Side-chain changes in an antibody Fv against a glutathione S-transferase N-terminal domain

The starting design is an antibody Fv directed at a glutathione S-transferase N-terminal domain-containing protein from Neisseriaceae. Every structure and outcome here is computed, so statements about binding are predictions and not measurements. Numbering is sequential along each chain.

Target: MKDFTLYTVPQSRGGMVLWMLEECGADYDTVVLSYDSVKSLDYLAVNPMGKVPALKHRGQVLTESAAIVTYLAEQFPEKNLIPAVGSEERGQYYR

Starting design: VH: QVQLQQPGAELVKPGASVKLSCKASGYTFTNSGMHWVKQRPGRGLEWIGRIFPRSGVTAYNEKFKSKATLTVDKPSSTAYMALSSLTSADSAVYYCARRAFFDVNAMDYWGQGTTLTVSS VL: QAVVTQESALTTSPGETVTLTCRSSTGAVTVVNGANWVQEKPDHLFTGLIGGTSYRIPGVPARFSGSLIGDKAALTITGGQTEDEAIYFCALKYSKVWVFGGGTKLTVL

Here is the predicted structure of the unmutated complex.
């Protein structure tokens, strides 16, 4: 039913993808994993490389945060998104 | 420090409208979403909706779609919730709560709430 | 509309471990529901504790932890303290909307 599913861990580059999905008003689910659970059989069935972030859309699983950001910008061209591709921000805003 | 400032109280008459404010400081206002939550004694908390200040994208609890309108004023870093056609059922404490930036979807910082009294 | 259910009240003692639960009427709670836990102290003082099921918000004491236990989200307070006496709310995300539970009044005697 959801257009997108994001697989991520806290305080990772997946937070940028989540931010974009929200700013776009996208219909999405988020699966928050731990670094231990990215190696689980359940997650490896989704993404054999065991990496996050991963974005599932229309049966495709996209990896690598920069590629995912570019893909989302293309899916929502009317939103005129300016991706934070060059930003190396981490969980600094929690302080 | 992150702070969300809300007026302490509002007194309004039935049938009127009110616009409640939530002034944010200590962070970049356009980087984080803002939730609005209603609390009545004995009825717990009700999520009203959420707005992302940069895009203006909103989501509402269906129960509140015809009652509440969420807006922001970016220059003043202030979120607003307008409540229309007030009745005694709207008497409650209303909170704003920040959506954590750039990470998990968490309601990390809360305002102290505005007590709205709807009375003749 | 989903209904989120919590224990109405629980009692514990200083030093004890207590677990609060959060149940969804729609089925098992999963990580997709992004469970949040918030604490209400007098006088309308709300503080976020947990988001994303298990992520402890910075500044929250380490005795608070979030998890999934069976079909429910859970907040565990390991070695509870007298200042932990409060009302605890969970919230679950369904698509773009959130639903709060009724809250659990925790008494620490």
């Amino acid at each position: 039913m959801k257009d997108f599913t994001l697989y991520t861990v806290p305080q990772s580059r997946g937070g940028m993808v989540l931010w974009m999905l929200e700013e776009c008003g996208a219909d999405y689910d988020t699966v928050v994993l731990s670094y231990d659970s990215v190696k689980s059989l359940d997650y490896l069935a989704v993404n054999p490389m065991g990496k996050v972030p991963a974005l599932k859309h229309r049966g495709q699983v996209l990896t690598e945060s920069a590629a995912i950001v570019t893909y989302l910008a293309e899916q929502f061209p009317e939103k005129n998104l300016i991706p934070a591709v060059g930003s190396e921000e981490r969980g600094q805003y929690y302080r | 420090q992150v702070q969300l400032q809300q007026p302490g109280a509002e007194l309004v008459k039935p049938g009127a409208s009110v616009k409640l404010s939530c002034k944010a400081s200590g962070y970049t206002f356009t980087n984080s979403g803002m939730h609005w939550v209603k609390q009545r004694p004995g009825r717990g908390l009700e999520w009203i909706g959420r707005i992302f200040p940069r895009s203006g994208v909103t989501a509402y609890n269906e129960k509140f779609k015809s009652k509440a309108t969420l807006t922001v004023d970016k220059p003043s870093s202030t979120a607003y919730m307008a409540l229309s056609s007030l009745t005694s059922a709207d008497s409650a404490v209303y909170y704003c709560a920040r959506r954590a930036f750039f990470d998990v979807n968490a309601m990390d910082y809360w305002g102290q709430g505005t007590t709205l009294t709807v009375s003749s | 509309q989903a209904v989120v259910t919590q224990e109405s009240a629980l009692t514990t003692s200083p030093g004890e471990t207590v677990t609060l639960t959060c149940r969804s009427s729609t089925g098992a709670v999963t990580v997709v529901n992004g469970a949040n836990w918030v604490q209400e102290k007098p006088d309308h003082l709300f503080t976020g504790l947990i988001g994303g099921t298990s992520y402890r918000i910075p500044g929250v004491p380490a005795r608070f932890s979030g998890s999934l236990i069976g079909d429910k989200a859970a907040l565990t307070i390991t070695g509870g303290q007298t200042e932990d006496e409060a009302i605890y709310f969970c919230a679950l995300k369904y698509s773009k909307v959130w639903v709060f539970g009724g809250g659990t009044k925790l008494t620490v005697l």

Heavy-chain CDR-H2 sits against target W19, E22 and E23, while CDR-H3 stretches from that helix to the loop carrying target P10 and Q11. Light-chain CDR-L1 meets the target strand at D29 and V31, and CDR-L2 reaches target P10 and Q11. Each variant is compared with the reference, the best design so far.

Heavy-chain R99S and light-chain V31N make up the first variant. The arginine touches target L18 and forms a salt bridge with target E22, and the valine rests on target V31. Predicted binding is about the same, and the reference stays. The serine has no steady contact, and the asparagine only grazes the strand. Heavy-chain R50 now pairs with target E22, which may make up for the missing arginine.

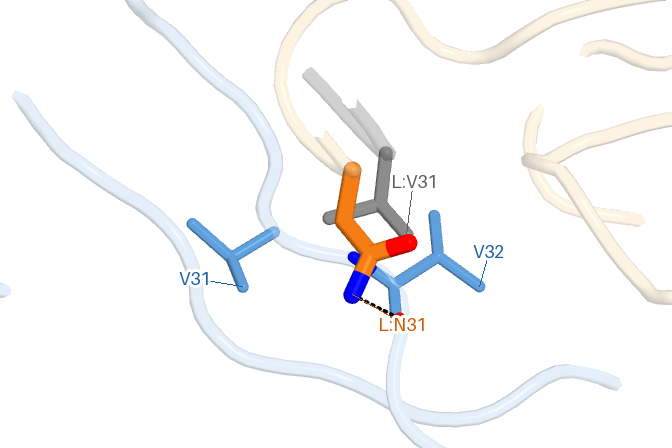
Light-chain V31N near target V31 and V32, with the old side chain gray, the new one orange and target residues blue. These views use one predicted model apiece and draw its polar contacts as dashes; the text goes by what most predictions agree on, which may be fewer bonds.

Heavy-chain R99K comes with light-chain Y55L, replacing the same arginine and a tyrosine that lies against target P10 and hydrogen bonds to target Q11. The result is a large predicted loss. The variant cannot be placed on the target with confidence, so there are no contacts to explain the loss or assign it to either change.

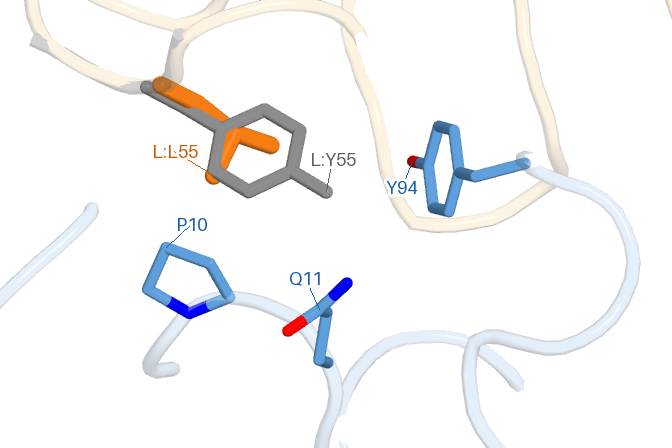
Light-chain Y55L near target P10, Q11 and Y94, with the variant laid onto the earlier pose.

The next variant combines heavy-chain D103S with light-chain V31T and G34H. The aspartate touches target P10 and bonds to the backbone of target Q11, the valine rests on target V31, and the glycine has no steady contact. Together the changes give a predicted gain and become the reference. The serine brushes target G15 and L18, the threonine meets target V32, and the histidine settles against target L18 and T30. Filling the space beside the glycine plausibly contributes, as may removing a negative charge near an acidic surface. The gain comes despite heavy-chain R99 losing its salt bridge.

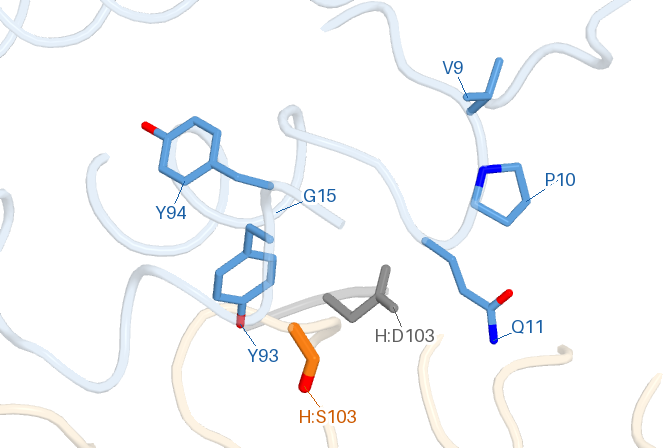
Heavy-chain D103S near target P10, Q11 and G15.

Heavy-chain F52Y, S55E and R99L are tried together. The phenylalanine lies against target E22 and E23, the serine bonds to target E23 and touches target K79, and the arginine only skims the helix. This set is expected to hurt badly, and it yields no reliable pose. A glutamate beside target E23 could be repelled, but that is a guess from the reference structure.

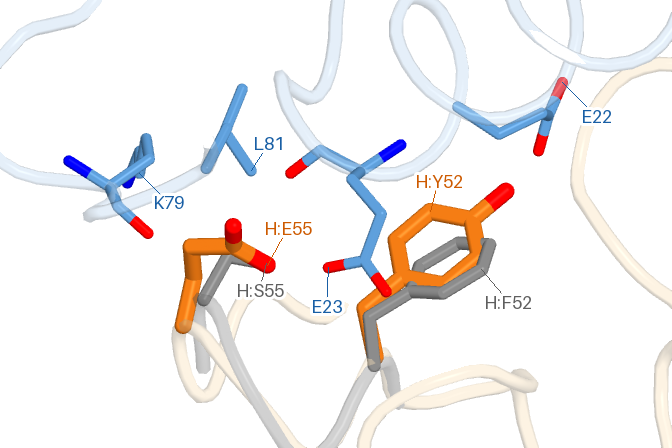
Heavy-chain F52Y and S55E near target E22, E23 and K79, with the variant laid onto the earlier pose.

Heavy-chain F102W and S103T alter neighbors in CDR-H3. The phenylalanine nestles against target M16, W19, R90 and Y93, and the serine lightly touches target G15 and L18. A large predicted loss follows. The pose shifts, leaving the tryptophan against target Q11 and the threonine just reaching target L18, while CDR-H2 gives up contacts with target E23, K79 and A84. The enlarged loop may no longer fit its former site.

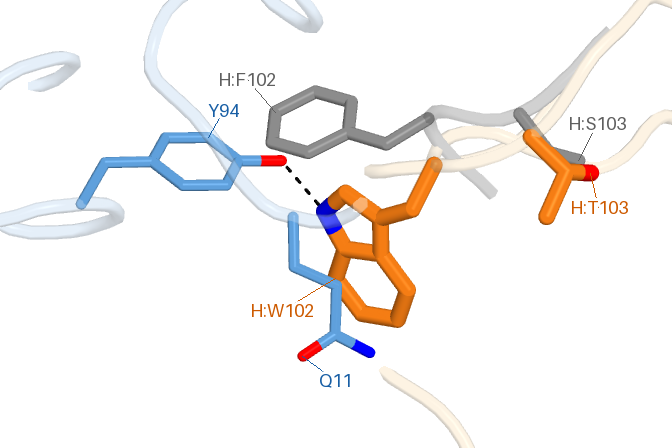
Heavy-chain F102W and S103T near target Q11 and Y94, with the old binder laid onto the new pose.

Heavy-chain F52Y is paired with light-chain H34N. The phenylalanine covers target E22 and E23, and the histidine contacts target L18 and T30. The pair is expected to hurt. The tyrosine keeps the ring contacts and adds a hydrogen bond to target E22, but the asparagine leaves target L18 and hardly reaches target T30. Lost packing may outweigh the new bond, or the hydroxyl may itself be costly to bury.

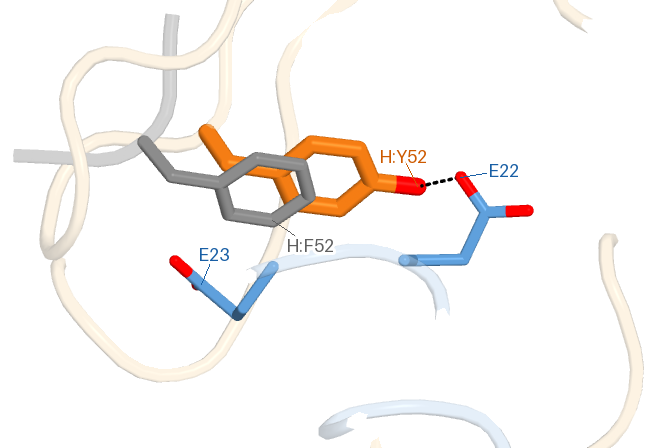
Heavy-chain F52Y beside target E22 and E23.

Heavy-chain Y27N and F52L replace a tyrosine with no steady target contact and the ring over target E22 and E23. Here the outcome is a predicted loss. The asparagine stays off the target and the leucine still touches the glutamates, but the pose shifts and heavy-chain S55 loses its bond to the backbone of target E23. A flat ring may seat CDR-H2 better than a branched side chain, although Y27N could also act indirectly.

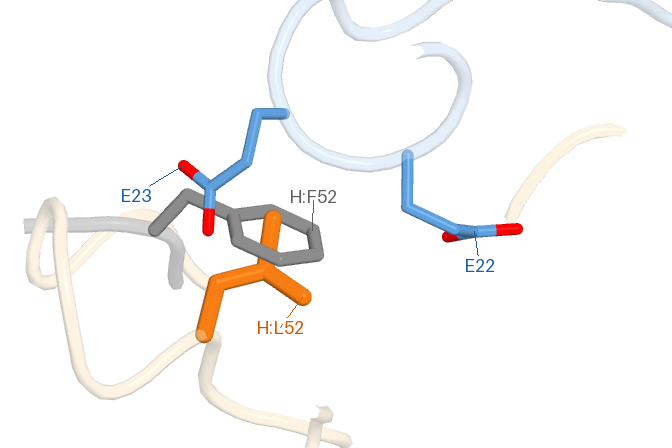
Heavy-chain F52L beside target E22 and E23.

Light-chain V32S and Y55P come next. The valine makes only glancing contact with target D29 and T30, and the tyrosine leans on target Q11. These changes are expected to help, and the variant becomes the reference. The serine hydrogen bonds to target D29 and the backbone of target T30, while the proline just brushes target P10. A small hydroxyl likely suits this polar strand edge better than valine, though the proline's share cannot be separated out.

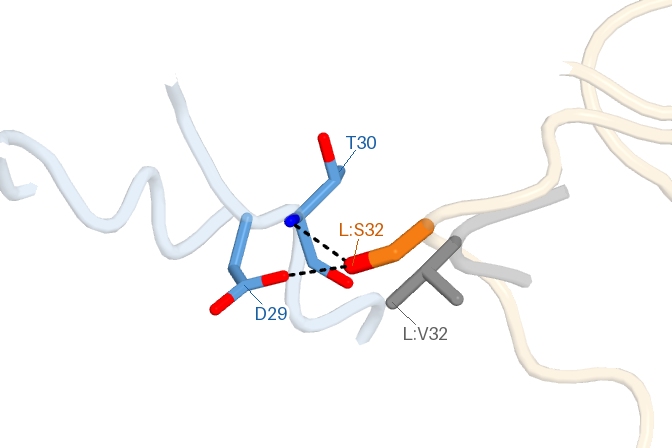
Light-chain V32S beside target D29 and T30.

Heavy-chain F52Y and R99H are combined with light-chain S32N. The phenylalanine lies on target E22 and E23, the arginine skims the helix, and the serine bonds to target D29 and T30. The combination brings a predicted loss. The tyrosine again bonds to target E22, the asparagine preserves the serine's bonds, and the histidine has no steady contact. These contacts do not explain the result, though CDR-H3 does lose touch with target M16.

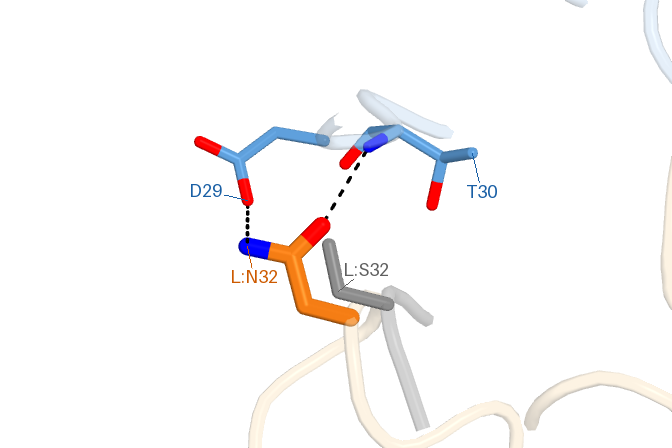
Light-chain S32N beside target D29 and T30.

Heavy-chain R99H and V104L replace an arginine that only skims target L18, W19 and E22 and a valine that just reaches target L18. A predicted gain makes this variant the reference. The histidine stays clear of the target, while the leucine fits among target P10, L18 and V32. The pose shifts, bringing heavy-chain F101 onto target G15 and L18. Leucine's longer reach into this hydrophobic patch is the likely reason, although the change is not tested alone.

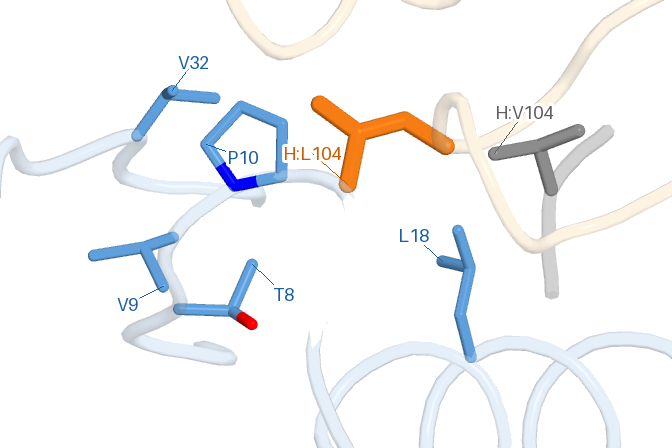
Heavy-chain V104L among target P10, L18 and V32.

Light-chain S32V and H34A alter CDR-L1. The serine bonds to target D29 and T30, and the histidine touches target L18 and now bonds to target T30 as well. The predicted loss is large. The valine touches target D29 without bonding, and the alanine has no steady contact. Stripping the polar groups and the ring together probably loosens the loop's hold on the strand.

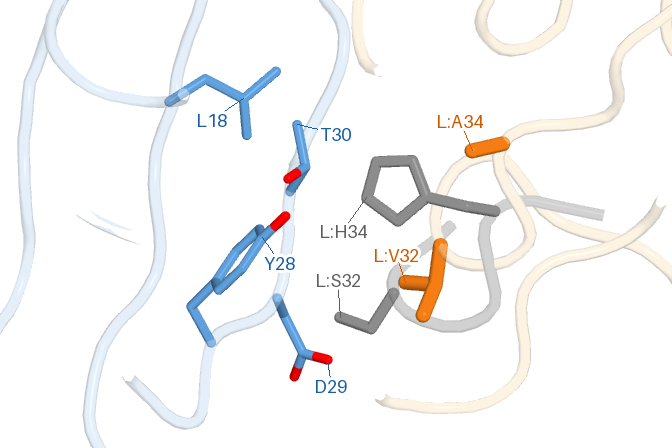
Light-chain S32V and H34A near target L18, D29 and T30.

Heavy-chain F102W and N105D are tried with light-chain T31N. In the current pose the phenylalanine rests on target Q11, with a bond between their backbones. The asparagine touches target L18 and bonds to target Y28, and the threonine bonds to the backbone of target T30 and touches target V32. The changes are expected to hurt considerably. The tryptophan only grazes target Q11 and S12, light-chain N31 lacks the threonine's bond, and the aspartate lies close to target E22. Repulsion between those negative charges may add to the cost of the missing bonds.

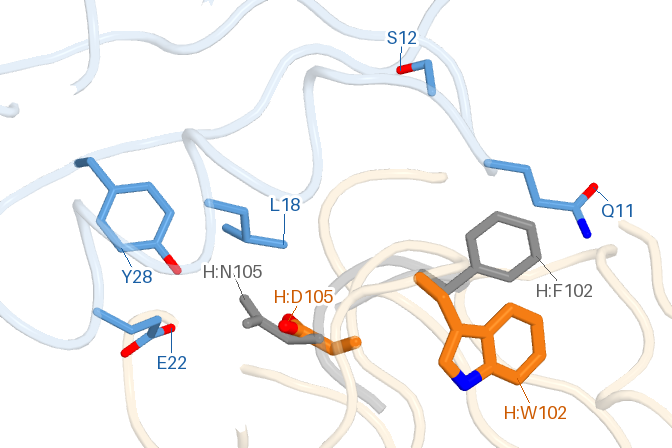
Heavy-chain F102W and N105D near target Q11, L18, E22 and Y28.

Heavy-chain F102S and N105S accompany light-chain S32G. The old side chains contact target Q11, target L18 and Y28, and target D29 and T30, respectively. This variant gives a predicted loss. Heavy-chain S102 and light-chain G32 make only backbone bonds, to target Q11 and T30, and heavy-chain S105 has no steady contact. Backbone pairing apparently cannot replace the lost side-chain interactions.

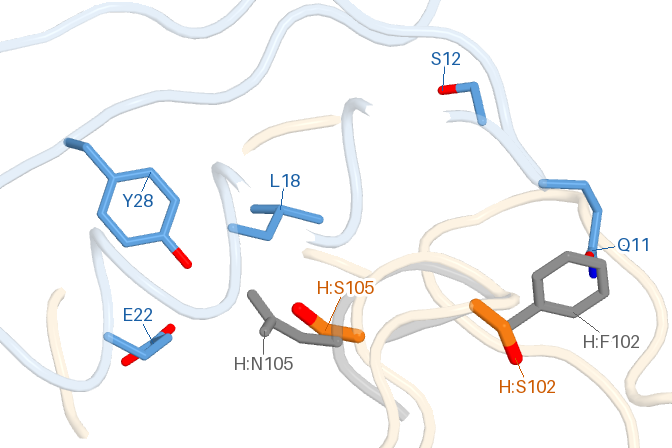
Heavy-chain F102S and N105S near target Q11, L18 and Y28.

Heavy-chain F52H and light-chain P55A replace the ring over target E22 and E23 and a proline that now rests on target P10 and Q11. They are expected to hurt. The histidine keeps the ring contacts and bonds to target E22, while the alanine touches only target P10. As with tyrosine, a polar ring brings no evident benefit, though the thinner packing around target Q11 could also be responsible.

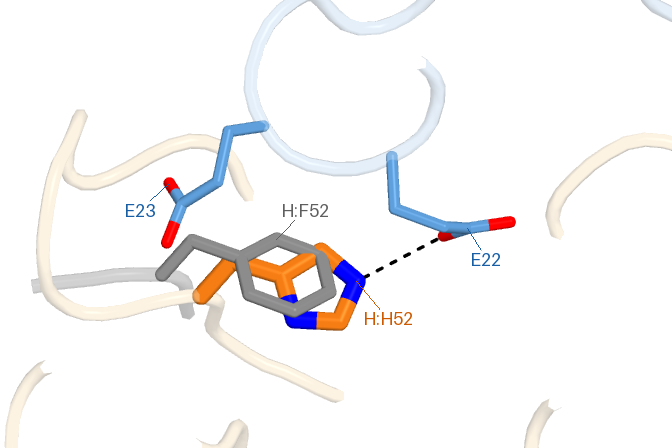
Heavy-chain F52H beside target E22 and E23.

Heavy-chain L104V is combined with light-chain R56F. The leucine sits among target P10, L18 and V32, and the arginine's backbone bonds to target Q11. The outcome is a predicted loss. The valine hardly reaches target L18, the phenylalanine touches target Q11 without the bond, and the shifted pose takes heavy-chain F101 off target G15, L18 and E22. This supports the inference that leucine anchors CDR-H3, although R56F may contribute.

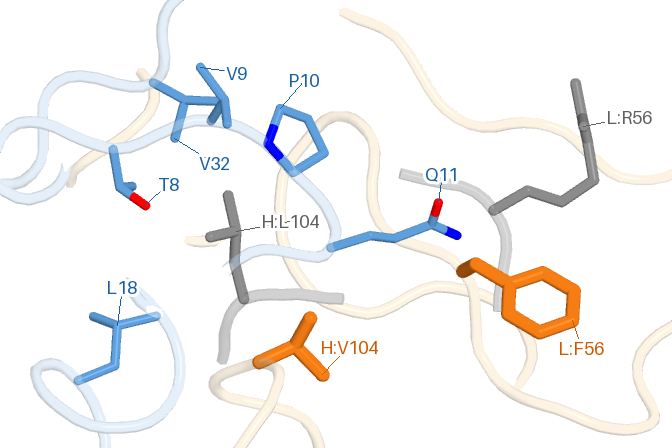
Heavy-chain L104V and light-chain R56F near target P10, Q11, L18 and V32.

The best design overall carries heavy-chain R99H, D103S and V104L with light-chain V31T, V32S, G34H and Y55P. It shows a large predicted gain over the start, and its interface is modelled with confidence.

Final design: VH: QVQLQQPGAELVKPGASVKLSCKASGYTFTNSGMHWVKQRPGRGLEWIGRIFPRSGVTAYNEKFKSKATLTVDKPSSTAYMALSSLTSADSAVYYCARHAFFSLNAMDYWGQGTTLTVSS VL: QAVVTQESALTTSPGETVTLTCRSSTGAVTTSNHANWVQEKPDHLFTGLIGGTSPRIPGVPARFSGSLIGDKAALTITGGQTEDEAIYFCALKYSKVWVFGGGTKLTVL

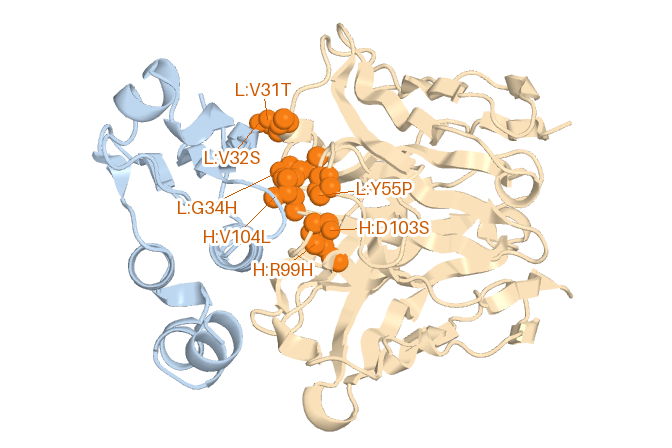
The whole final complex, with the target pale blue, the binder pale orange and side chains that differ from the start as orange spheres.

Against this target, the predictions favor hydrophobic contact around target L18, bordered by well-placed hydrogen bonds. Heavy-chain L104 fills the patch formed with target P10 and V32, heavy-chain F101 covers the adjoining helix, and light-chain H34 spans target L18 and T30. Small hydroxyl side chains suit the polar borders: light-chain T31 and S32 at target D29 and T30, heavy-chain S103 at target Q11, and heavy-chain S55 at target E23. Phenylalanine is favored at heavy-chain 52 and 102, and neutral asparagine at heavy-chain 105, where it bonds to target Y28. Arginine is dispensable at heavy-chain 99, and light-chain K93 supplies the final salt bridge to target E22.

The predictions disfavor acidic side chains near target E22 and E23, tryptophan at heavy-chain 102, and smaller residues at heavy-chain 104 or light-chain 34. Since every variant combines changes, these preferences are inferences from recurring patterns and modelled contacts.